# Mutating a minibinder against Ferroplasmaceae adenylate kinase

The site on adenylate kinase from Ferroplasmaceae posed a mixed chemical problem. A strand edge offered backbone hydrogen bonds, while the neighbouring helices set nonpolar side chains among acidic and basic ones. A binder covering both had to bury the nonpolar surface without stranding polar groups. All structures and binding outcomes here came from computation, and none from experiment.

Target sequence: MICITGIPGSGKTTICKMLNANGIKCTGLNDIASECGALNGNTVDVDVLRRENINSEVVESHYSHMLECKYVIILEDNEEQLIRRMKSRGYPESKIKENIDAQRSGVIYWEASDRLPANHIFVVHEDSRSINEVFKDVMGIILSLHDKVN

Starting binder, 94 residues: GIAKQARMTVESFKPKLSDEQIEKAEDLADDAIEALDDDDAEKTEELFEEMKESIAAAADGEALEEAERFYKRLVLMNRVYANGGKIDILGYTN

Predicted complex (target, then binder):
Amino acid sequence: MICITGIPGSGKTTICKMLNANGIKCTGLNDIASECGALNGNTVDVDVLRRENINSEVVESHYSHMLECKYVIILEDNEEQLIRRMKSRGYPESKIKENIDAQRSGVIYWEASDRLPANHIFVVHEDSRSINEVFKDVMGIILSLHDKVN
Amino acid sequence: GIAKQARMTVESFKPKLSDEQIEKAEDLADDAIEALDDDDAEKTEELFEEMKESIAAAADGEALEEAERFYKRLVLMNRVYANGGKIDILGYTN
């Protein structure tokens, strides 16, 4: 299972939709959490999600790297873009600050590295590029992993 | 885990610290790990802050930013752990 992660506003949901449109089955973990009872209010119980039988090649969320991933793809963007997107979604300022601190600290990478070797963790620097350019990088990684696994 | 990250933080700063500063940072990291093992999340966070401050007192500009990044990482990991591994759908903590 390939896990796409990154802080909110990094484009994970859009990339997931584009993967599905191109024959790569991708599922949002927030949807699974809601359906299986792991979501209570705004809180997700990751241990409940780990017990689920997820029938997708790719999953996405800002916490997906906490599951039993074989590979992790981390989406990172310029902070100004991430702040703008989170503000447009109505995120409280305290949540925006916490999420920006999470990207700055590298916490997602280090959480993934507790389970995976460095060559199984990929960082995609979006650098304010179009979502189509980011998707090309993500698809290129996934296709390269298909060649190695098989 | 959190304990490994706390030890790696001290290791990464050792070239910039005196022997006394190294000993203090290691003692604080050990105390924080003990508090973590006791499930005392508030004490654990306090000790990570003290550890960051002890390193920051010895560090220069770029090293200060790196110490702040490690501190924020340790705090975020500890808060998730203290909340039973539960995650907020808008971020990390409620």
């Amino acid at each position: 299972m390939i896990c796409i992660t990154g802080i909110p506003g990094s484009g994970k949901t859009t990339i997931c939709k584009m993967l599905n449109a191109n024959g790569i089955k991708c599922t949002g973990l927030n949807d699974i959490a809601s359906e299986c009872g792991a979501l209570n209010g705004n809180t997700v119980d990751v241990d409940v999600l780990r017990r689920e039988n997820i029938n997708s090649e790719v999953v996405e969320s800002h916490y997906s790297h906490m599951l039993e991933c074989k590979y992790v793809i981390i989406l990172e963007d310029n902070e100004e873009q991430l702040i703008r997107r989170m503000k447009s979604r109505g995120y409280p300022e305290s949540k925006i600050k916490e999420n920006i601190d999470a990207q700055r600290s590298g916490v997602i990478y280090w959480e993934a590295s507790d389970r995976l070797p460095a060559n199984h963790i990929f960082v995609v620097h979006e650098d304010s590029r179009s979502i189509n350019e980011v998707f090309k990088d993500v698809m290129g990684i996934i296709l390269s992993l298909h060649d190695k696994v098989n | 885990g959190i304990a490994k990250q706390a030890r790696m933080t001290v290791e990464s700063f050792k070239p910039k610290l005196s022997d006394e500063q190294i000993e203090k940072a290691e003692d604080l990291a050990d105390d924080a790990i003990e508090a973590l093992d006791d499930d005392d999340a508030e004490k654990t966070e306090e000790l990570f802050e003290e550890m960051k401050e002890s390193i920051a007192a010895a560090a220069d500009g770029e090293a200060l930013e790196e110490a702040e990044r490690f501190y924020k990482r340790l705090v975020l990991m500890n808060r998730v752990y203290a909340n039973g591994g539960k995650i907020d759908i808008l971020g990390y903590t409620n």

The starting binder laid its fourth helix against the target's helical surface around Val107 and Trp110. Its short strand paired with target Val44, and the loop that followed ran past target His62, Lys95 and Glu98. A script chose the mutations, and each trial was built on and compared with the template, the best design so far. Mutated positions always belong to the binder.

## Trial 1: Asp88Gln and Gly91Ala

Asp88Gln with Gly91Ala was predicted to diminish binding sharply, and no reliable complex emerged. Strand residue Asp88 had formed a salt bridge with target Lys95, and both it and loop residue Gly91 had hydrogen-bonded through their backbones to target His62. Removing the charge or adding a methyl group could each have been responsible.

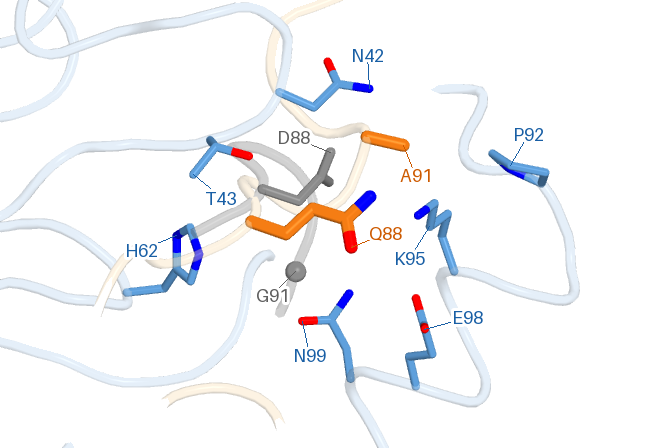
Asp88Gln and Gly91Ala near target His62, Lys95 and Glu98, with old side chains gray, new ones orange and target residues blue. Dashes in these pictures mark polar contacts in a single prediction; the description keeps to bonds found in a majority of the models.

## Trial 2: Gly91Leu

Gly91Leu alone scored far below the template, again without a dependable binding mode. Given that alanine had also been present in a large loss, the loop probably needed glycine's small size or backbone freedom to approach target His62.

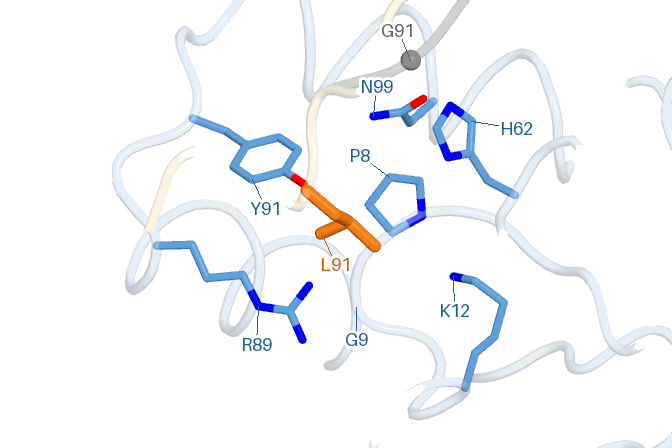
Gly91Leu laid onto the earlier design's pose, near target Pro8, His62 and Tyr91.

## Trial 3: Arg73Glu and Thr93Ile

With Arg73Glu and Thr93Ile, the modelled interface deteriorated. On the fourth helix, Glu73 stayed against target Val107 and Trp110 but exchanged arginine's hydrogen bond to the target Ser105 backbone for one to Trp110. In the loop, Ile93 kept its backbone bonds but lacked the hydroxyl that had bonded to target Glu98. Either change might have suited this acidic surface poorly.

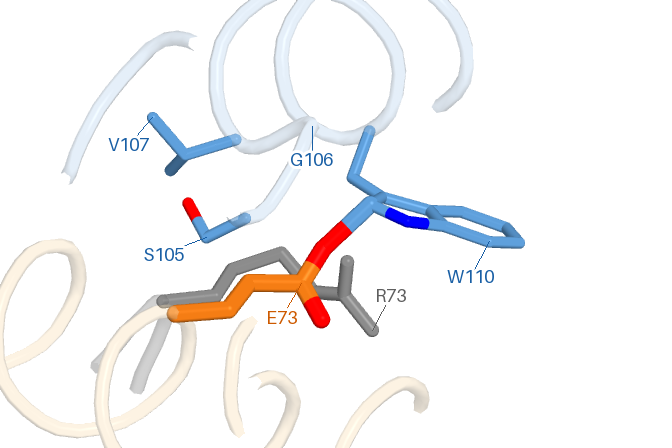
Arg73Glu beside target Ser105, Val107 and Trp110.

## Trial 4: Arg69Asn

Arg69Asn left predicted binding essentially unchanged, and the template stayed. This fourth-helix residue had rested against target Arg104, whereas the shorter asparagine touched target Ser105. Neither contact appeared to offer an advantage.

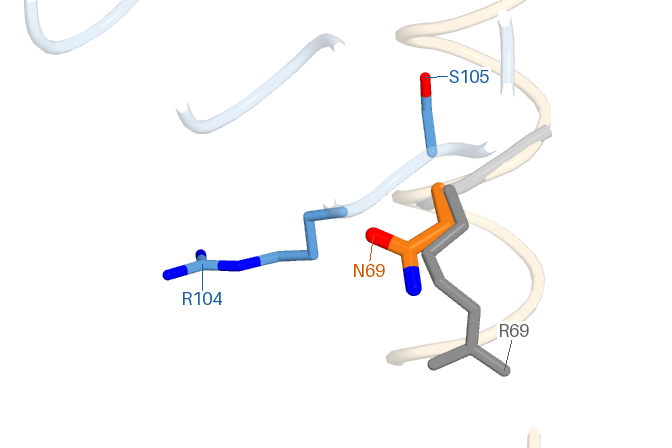
Arg69Asn beside target Arg104 and Ser105.

## Trial 5: Met8Glu and Arg69Asn

Met8Glu together with Arg69Asn scored level with the template and was not kept. Asn69 again met target Ser105. On the first helix, Met8 had leaned on target Trp110, which Glu8 only grazed. Since Arg69Asn alone had been neutral, the methionine contact seemed dispensable.

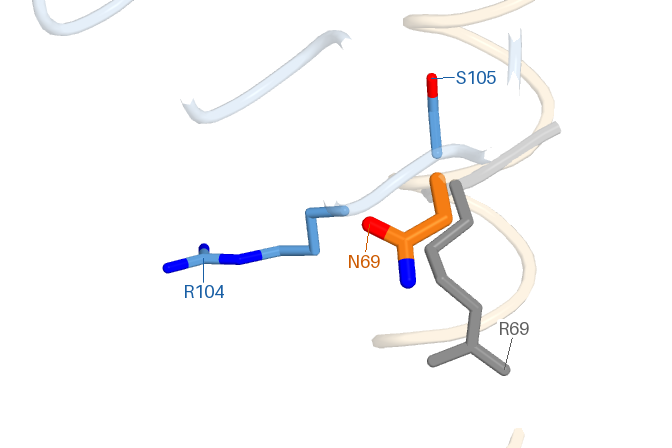
Arg69Asn, one of this trial's mutations, near target Arg104 and Ser105.

## Trial 6: Leu76Lys and Lys86Phe

The modelled interface deteriorated severely under Leu76Lys and Lys86Phe, leaving no trustworthy pose. Leu76, on the fourth helix, had covered target Glu98 and Ala102, while strand residue Lys86 had lain against target Thr43 and Asp45. Burying a charge at 76 or setting a ring among polar neighbours at 86 could have been costly.

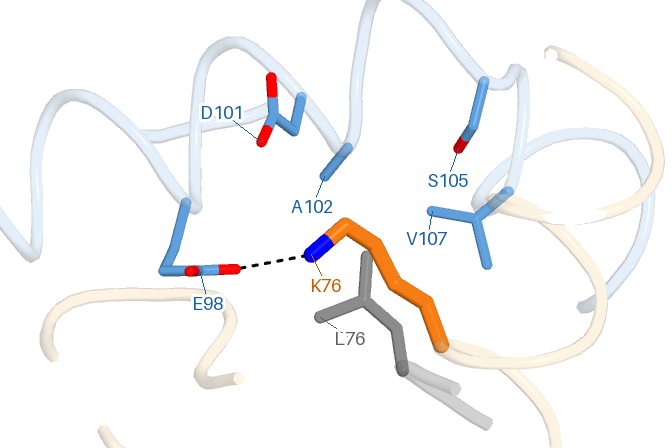
Leu76Lys near target Glu98, Ala102 and Val107.

## Trial 7: Lys72Gln and Asp88Arg

Lys72Gln and Asp88Arg scored far below the template, and the binder could not be placed with confidence. Lys72, on the fourth helix, had formed a salt bridge with target Asp101, though it also sat near target Lys97. The mutations removed the charge needed for that bridge and reversed the one facing target Lys95, which plausibly introduced repulsion.

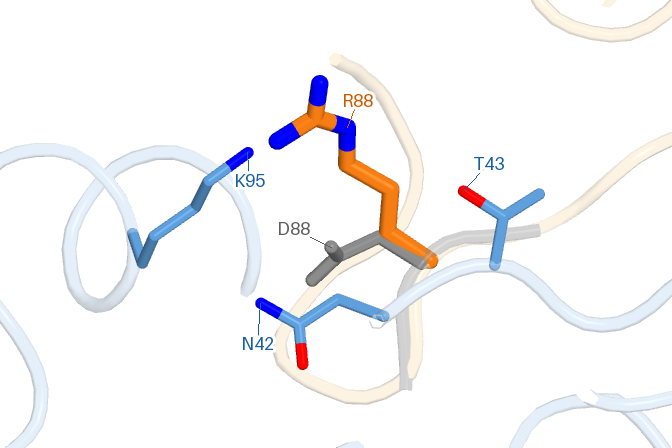
Asp88Arg near target Asn42, Thr43 and Lys95.

## Trial 8: Lys72Ile and Leu90Tyr

Lys72Ile with Leu90Tyr made no clear difference to predicted binding, so neither was retained. Ile72 gave up the salt bridge and lay against target Asp101 and Ser105. In the loop, Tyr90 preserved leucine's contacts with target Tyr91, Lys95 and Asn99 and also reached target Asn42. The Lys72 charge thus looked expendable, making Asp88Arg the likelier cause in trial 7.

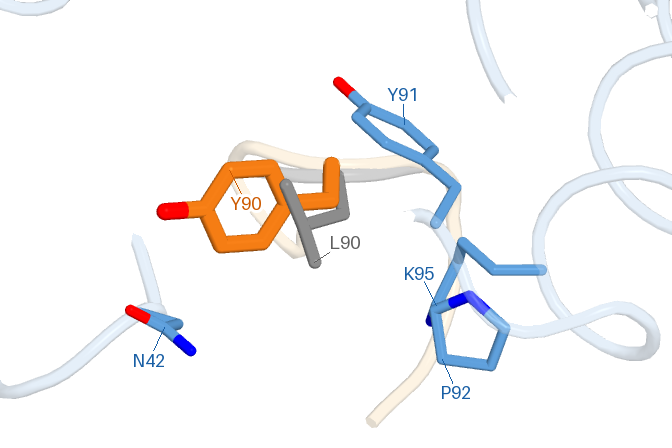
Leu90Tyr beside target Asn42, Tyr91 and Lys95.

## Trial 9: Tyr92Gln

After Tyr92Gln, the modelled interface held steady, as did the template. Gln92 kept this loop position's backbone bond to target Glu98 and its contacts with Glu98 and Ala102. It lost the contact with target Val107 and the hydrogen bond to target Glu111, which apparently contributed little in this setting.

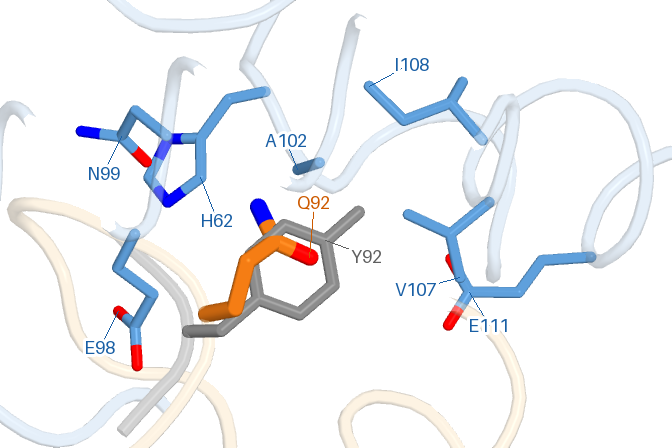
Tyr92Gln among target Glu98, Ala102, Val107 and Glu111.

## Trial 10: Ile89Leu and Tyr92Trp

Ile89Leu and Tyr92Trp scored about the same as the template and were set aside. Loop residue Leu89 kept its backbone pairing with target Asn42 and added contacts with target Asn30 and Val44. Trp92 extended to target Met66 and Ile108 but made no hydrogen bond to target Glu111. Broader contact did not translate into a better prediction.

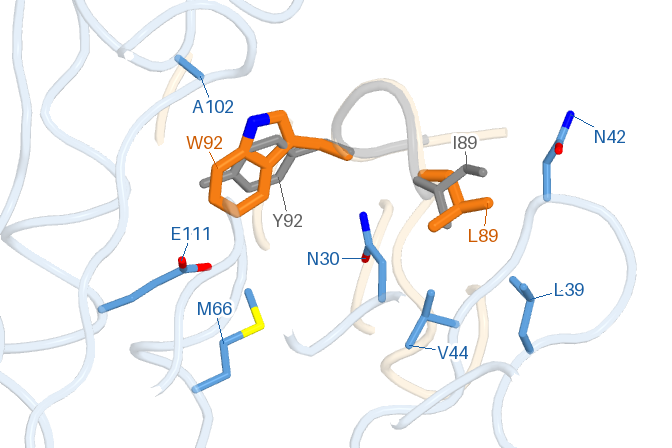
Tyr92Trp and Ile89Leu with target Leu39, Asn42, Val44, Met66 and Glu111.

## Trial 11: Ile87Tyr and Leu90Asn

Ile87Tyr with Leu90Asn was predicted to boost binding, and this design became the template. Like isoleucine, strand residue Tyr87 paired with the backbone of target Val44 and nestled against target Val46, Tyr63 and Met66. It lost contact with target His62 but gained a hydrogen bond to target Glu111. Asn90 retained leucine's contacts and added a hydrogen bond to target Tyr91.

Both mutations seemed to supply a polar partner while preserving most of the packing, and their contributions could not be separated.

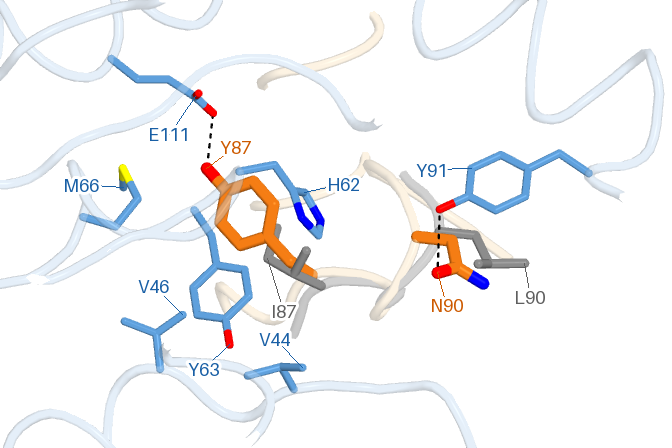
Ile87Tyr and Leu90Asn with target Val46, Tyr63, Met66, Tyr91 and Glu111.

## Trial 12: Asn90Ser and Tyr92His

Asn90Ser and Tyr92His scored far below the new template and gave no credible pose. Serine may have been too short to reproduce asparagine's contacts with target Tyr91 and Lys95, and histidine may have fitted poorly by target Ala102 and Val107. Both positions had tolerated other residues, so the size of the loss remained unexplained.

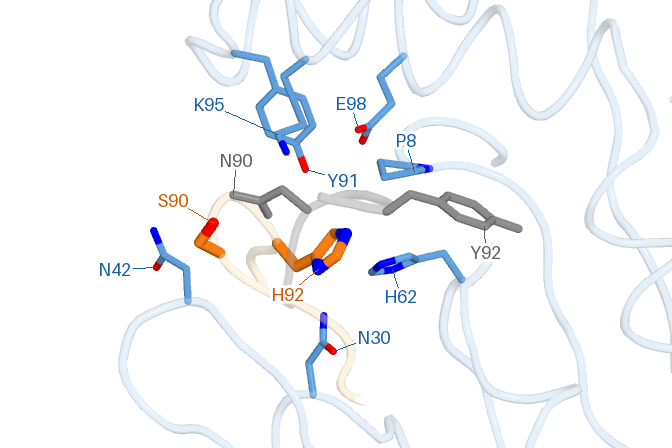
Tyr92His and Asn90Ser laid onto the earlier design's pose, near target His62, Tyr91, Lys95 and Glu98.

## Trial 13: Asp88Lys and Tyr92Val

The combination of Asp88Lys and Tyr92Val was predicted to diminish binding. Lys88 lost the salt bridge to target Lys95 and instead met target Asn42 and Thr43, hydrogen-bonding to the latter. Val92 retained only the backbone bond to target Glu98. Every replacement of Asp88 had now accompanied a loss, consistent with a need for its charge, although none had been tested alone.

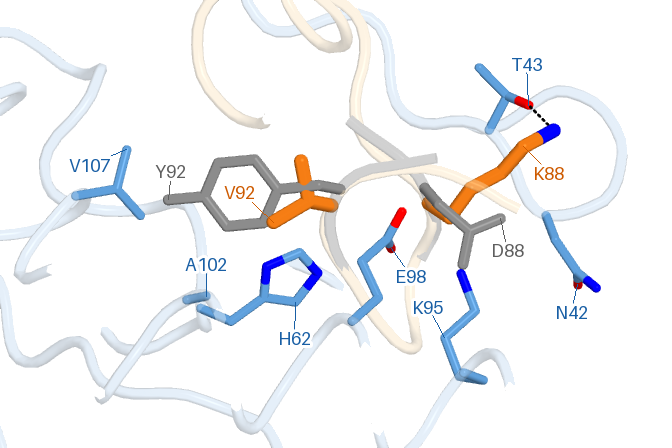
Tyr92Val and Asp88Lys near target Asn42, Thr43, Lys95 and Glu98.

## Trial 14: Arg73Tyr and Asn90Met

The modelled interface deteriorated with Arg73Tyr and Asn90Met. Met90 lacked the hydrogen bond to target Tyr91. Tyr73 lost the bond to target Ser105 and formed one to target Glu111, while binder Tyr87 and Tyr92 both lost theirs to that glutamate. The new tyrosine may have competed for an already satisfied partner, though Met90 could also account for the decline.

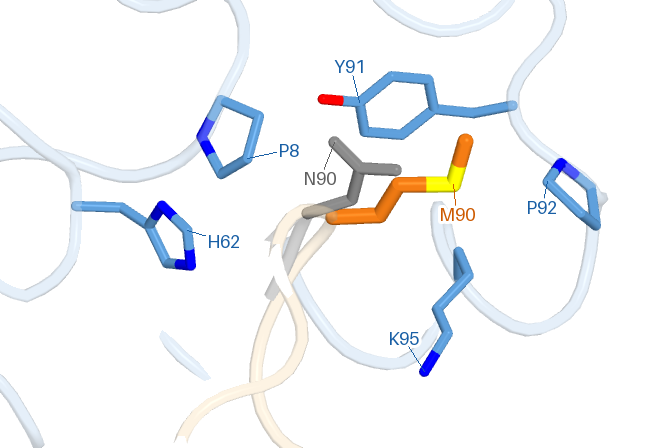
Asn90Met beside target His62, Tyr91 and Lys95.

## Trial 15: Tyr87Leu and Tyr92Gln

Tyr87Leu and Tyr92Gln scored below the template. Leu87 maintained the strand pairing but no longer reached target Met66 or Glu111, and Gln92 let go of target Val107 and Glu111. Because Tyr92Gln had been neutral on the starting binder, suspicion fell on Tyr87Leu, or on removing both tyrosine hydroxyls from Glu111 at once.

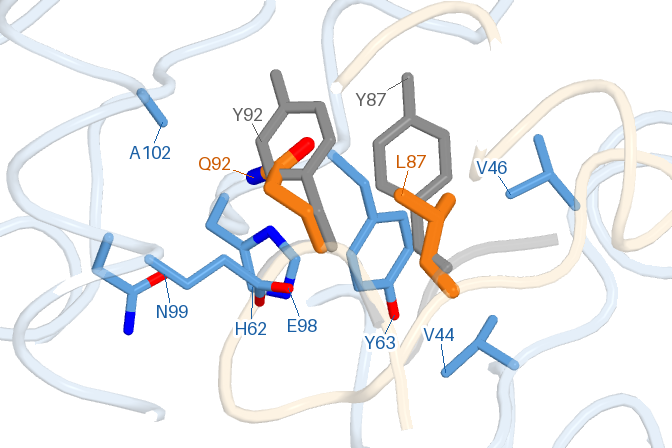
Tyr87Leu and Tyr92Gln near target Val44, Val46, Tyr63, Glu98 and Ala102.

## Trial 16: Ala29Arg and Leu76Phe

With Ala29Arg and Leu76Phe, the modelled interface improved, and both were carried forward. Position 29, on the second helix, had no persistent target contact before or after. Phe76 covered target Glu98, Ala102 and Val107 as leucine had in the template, and also reached target Asp101. A ring filling this patch more fully was the likelier explanation, but an indirect effect of Arg29 was not excluded.

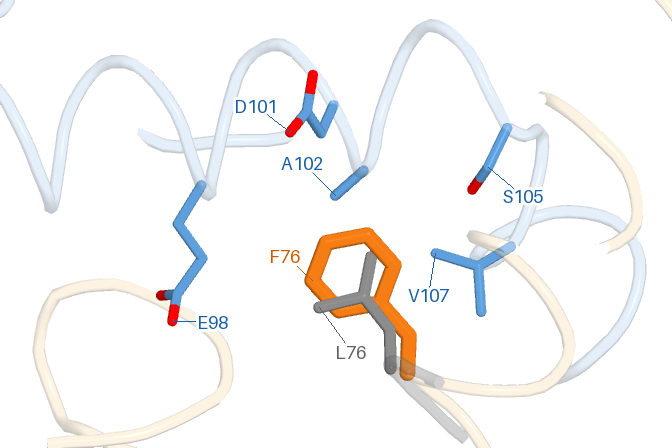
Leu76Phe against target Glu98, Asp101, Ala102 and Val107.

## Trial 17: Leu64Lys

Leu64Lys scored above the template and replaced it. Neither residue at this fourth-helix position made lasting contact with the target, so the contacts did not explain the gain.

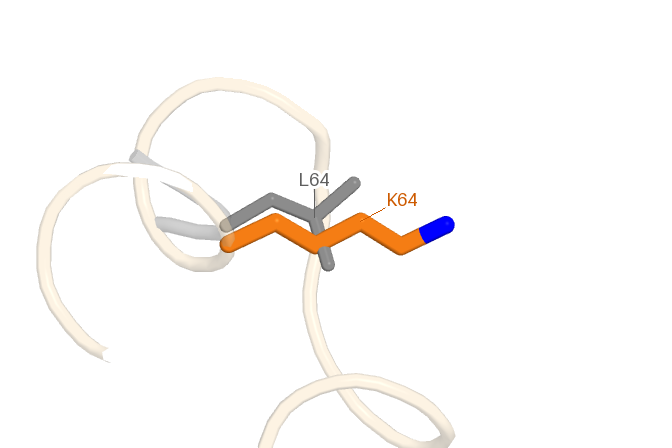
Leu64Lys, with no target residue close enough to be drawn.

## Trial 18: Met77His

Met77His was predicted to diminish binding greatly and was discarded. Met77, on the fourth helix, had rested on target Val107. His77 instead touched target Trp110 and hydrogen-bonded to target Glu111, while binder Tyr92 lost its hold on Glu111 and binder Met8 left Trp110. Similar losses at 92 and 8 had been tolerated earlier, suggesting that the larger problem was replacing a flexible nonpolar side chain with a polar ring beside Val107.

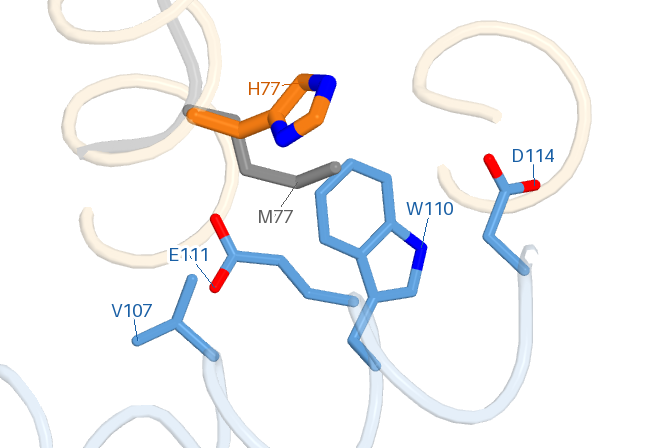
Met77His near target Val107, Trp110 and Glu111.

## The final template

The best design came from trial 17 and carried Ala29Arg, Leu64Lys, Leu76Phe, Ile87Tyr and Leu90Asn. It scored far above the starting binder, and its interface was predicted with confidence.

Final sequence: GIAKQARMTVESFKPKLSDEQIEKAEDLRDDAIEALDDDDAEKTEELFEEMKESIAAAADGEAKEEAERFYKRLVFMNRVYANGGKYDINGYTN

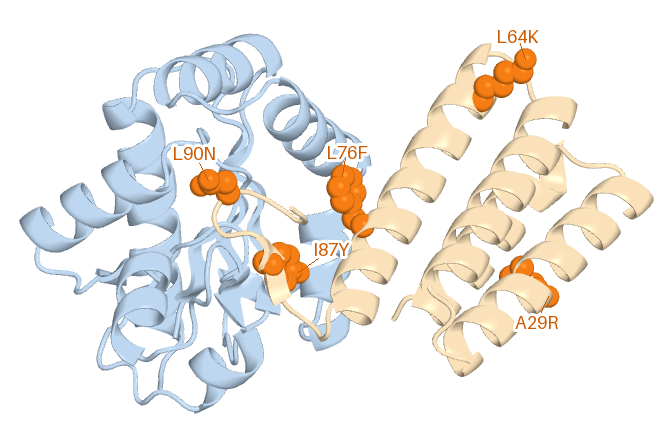
The whole final complex, with the target pale blue, the binder pale orange and side chains that differ from the start as orange spheres.

## What the predictions favored at this site

The binder's strand and loop appeared to carry much of the interface, with positions 87 and 89 pairing with the backbones of target Val44 and Asn42. The predictions favored tyrosine at 87, spanning nonpolar residues to reach target Glu111, aspartate at 88 opposite target Lys95, asparagine at 90 beside target Tyr91, and glycine at 91 against target His62. Threonine at 93 offered a hydroxyl to target Glu98.

On the fourth helix, they favored arginine at 73 and nonpolar side chains over target Ala102 and Val107, namely phenylalanine at 76 and methionine at 77. Lysine at 64 helped for reasons unknown. Binder positions 8, 69, 72 and 89 tolerated some change, and 92 accepted glutamine or tryptophan on the starting binder.

The clearest changes to avoid were leucine at 91 and histidine at 77, each tested alone. Paired mutations also argued, less firmly, against alanine at 91, removing the acid at 88, placing lysine at 76, or crowding target Glu111 with another hydrogen-bond donor from the helix.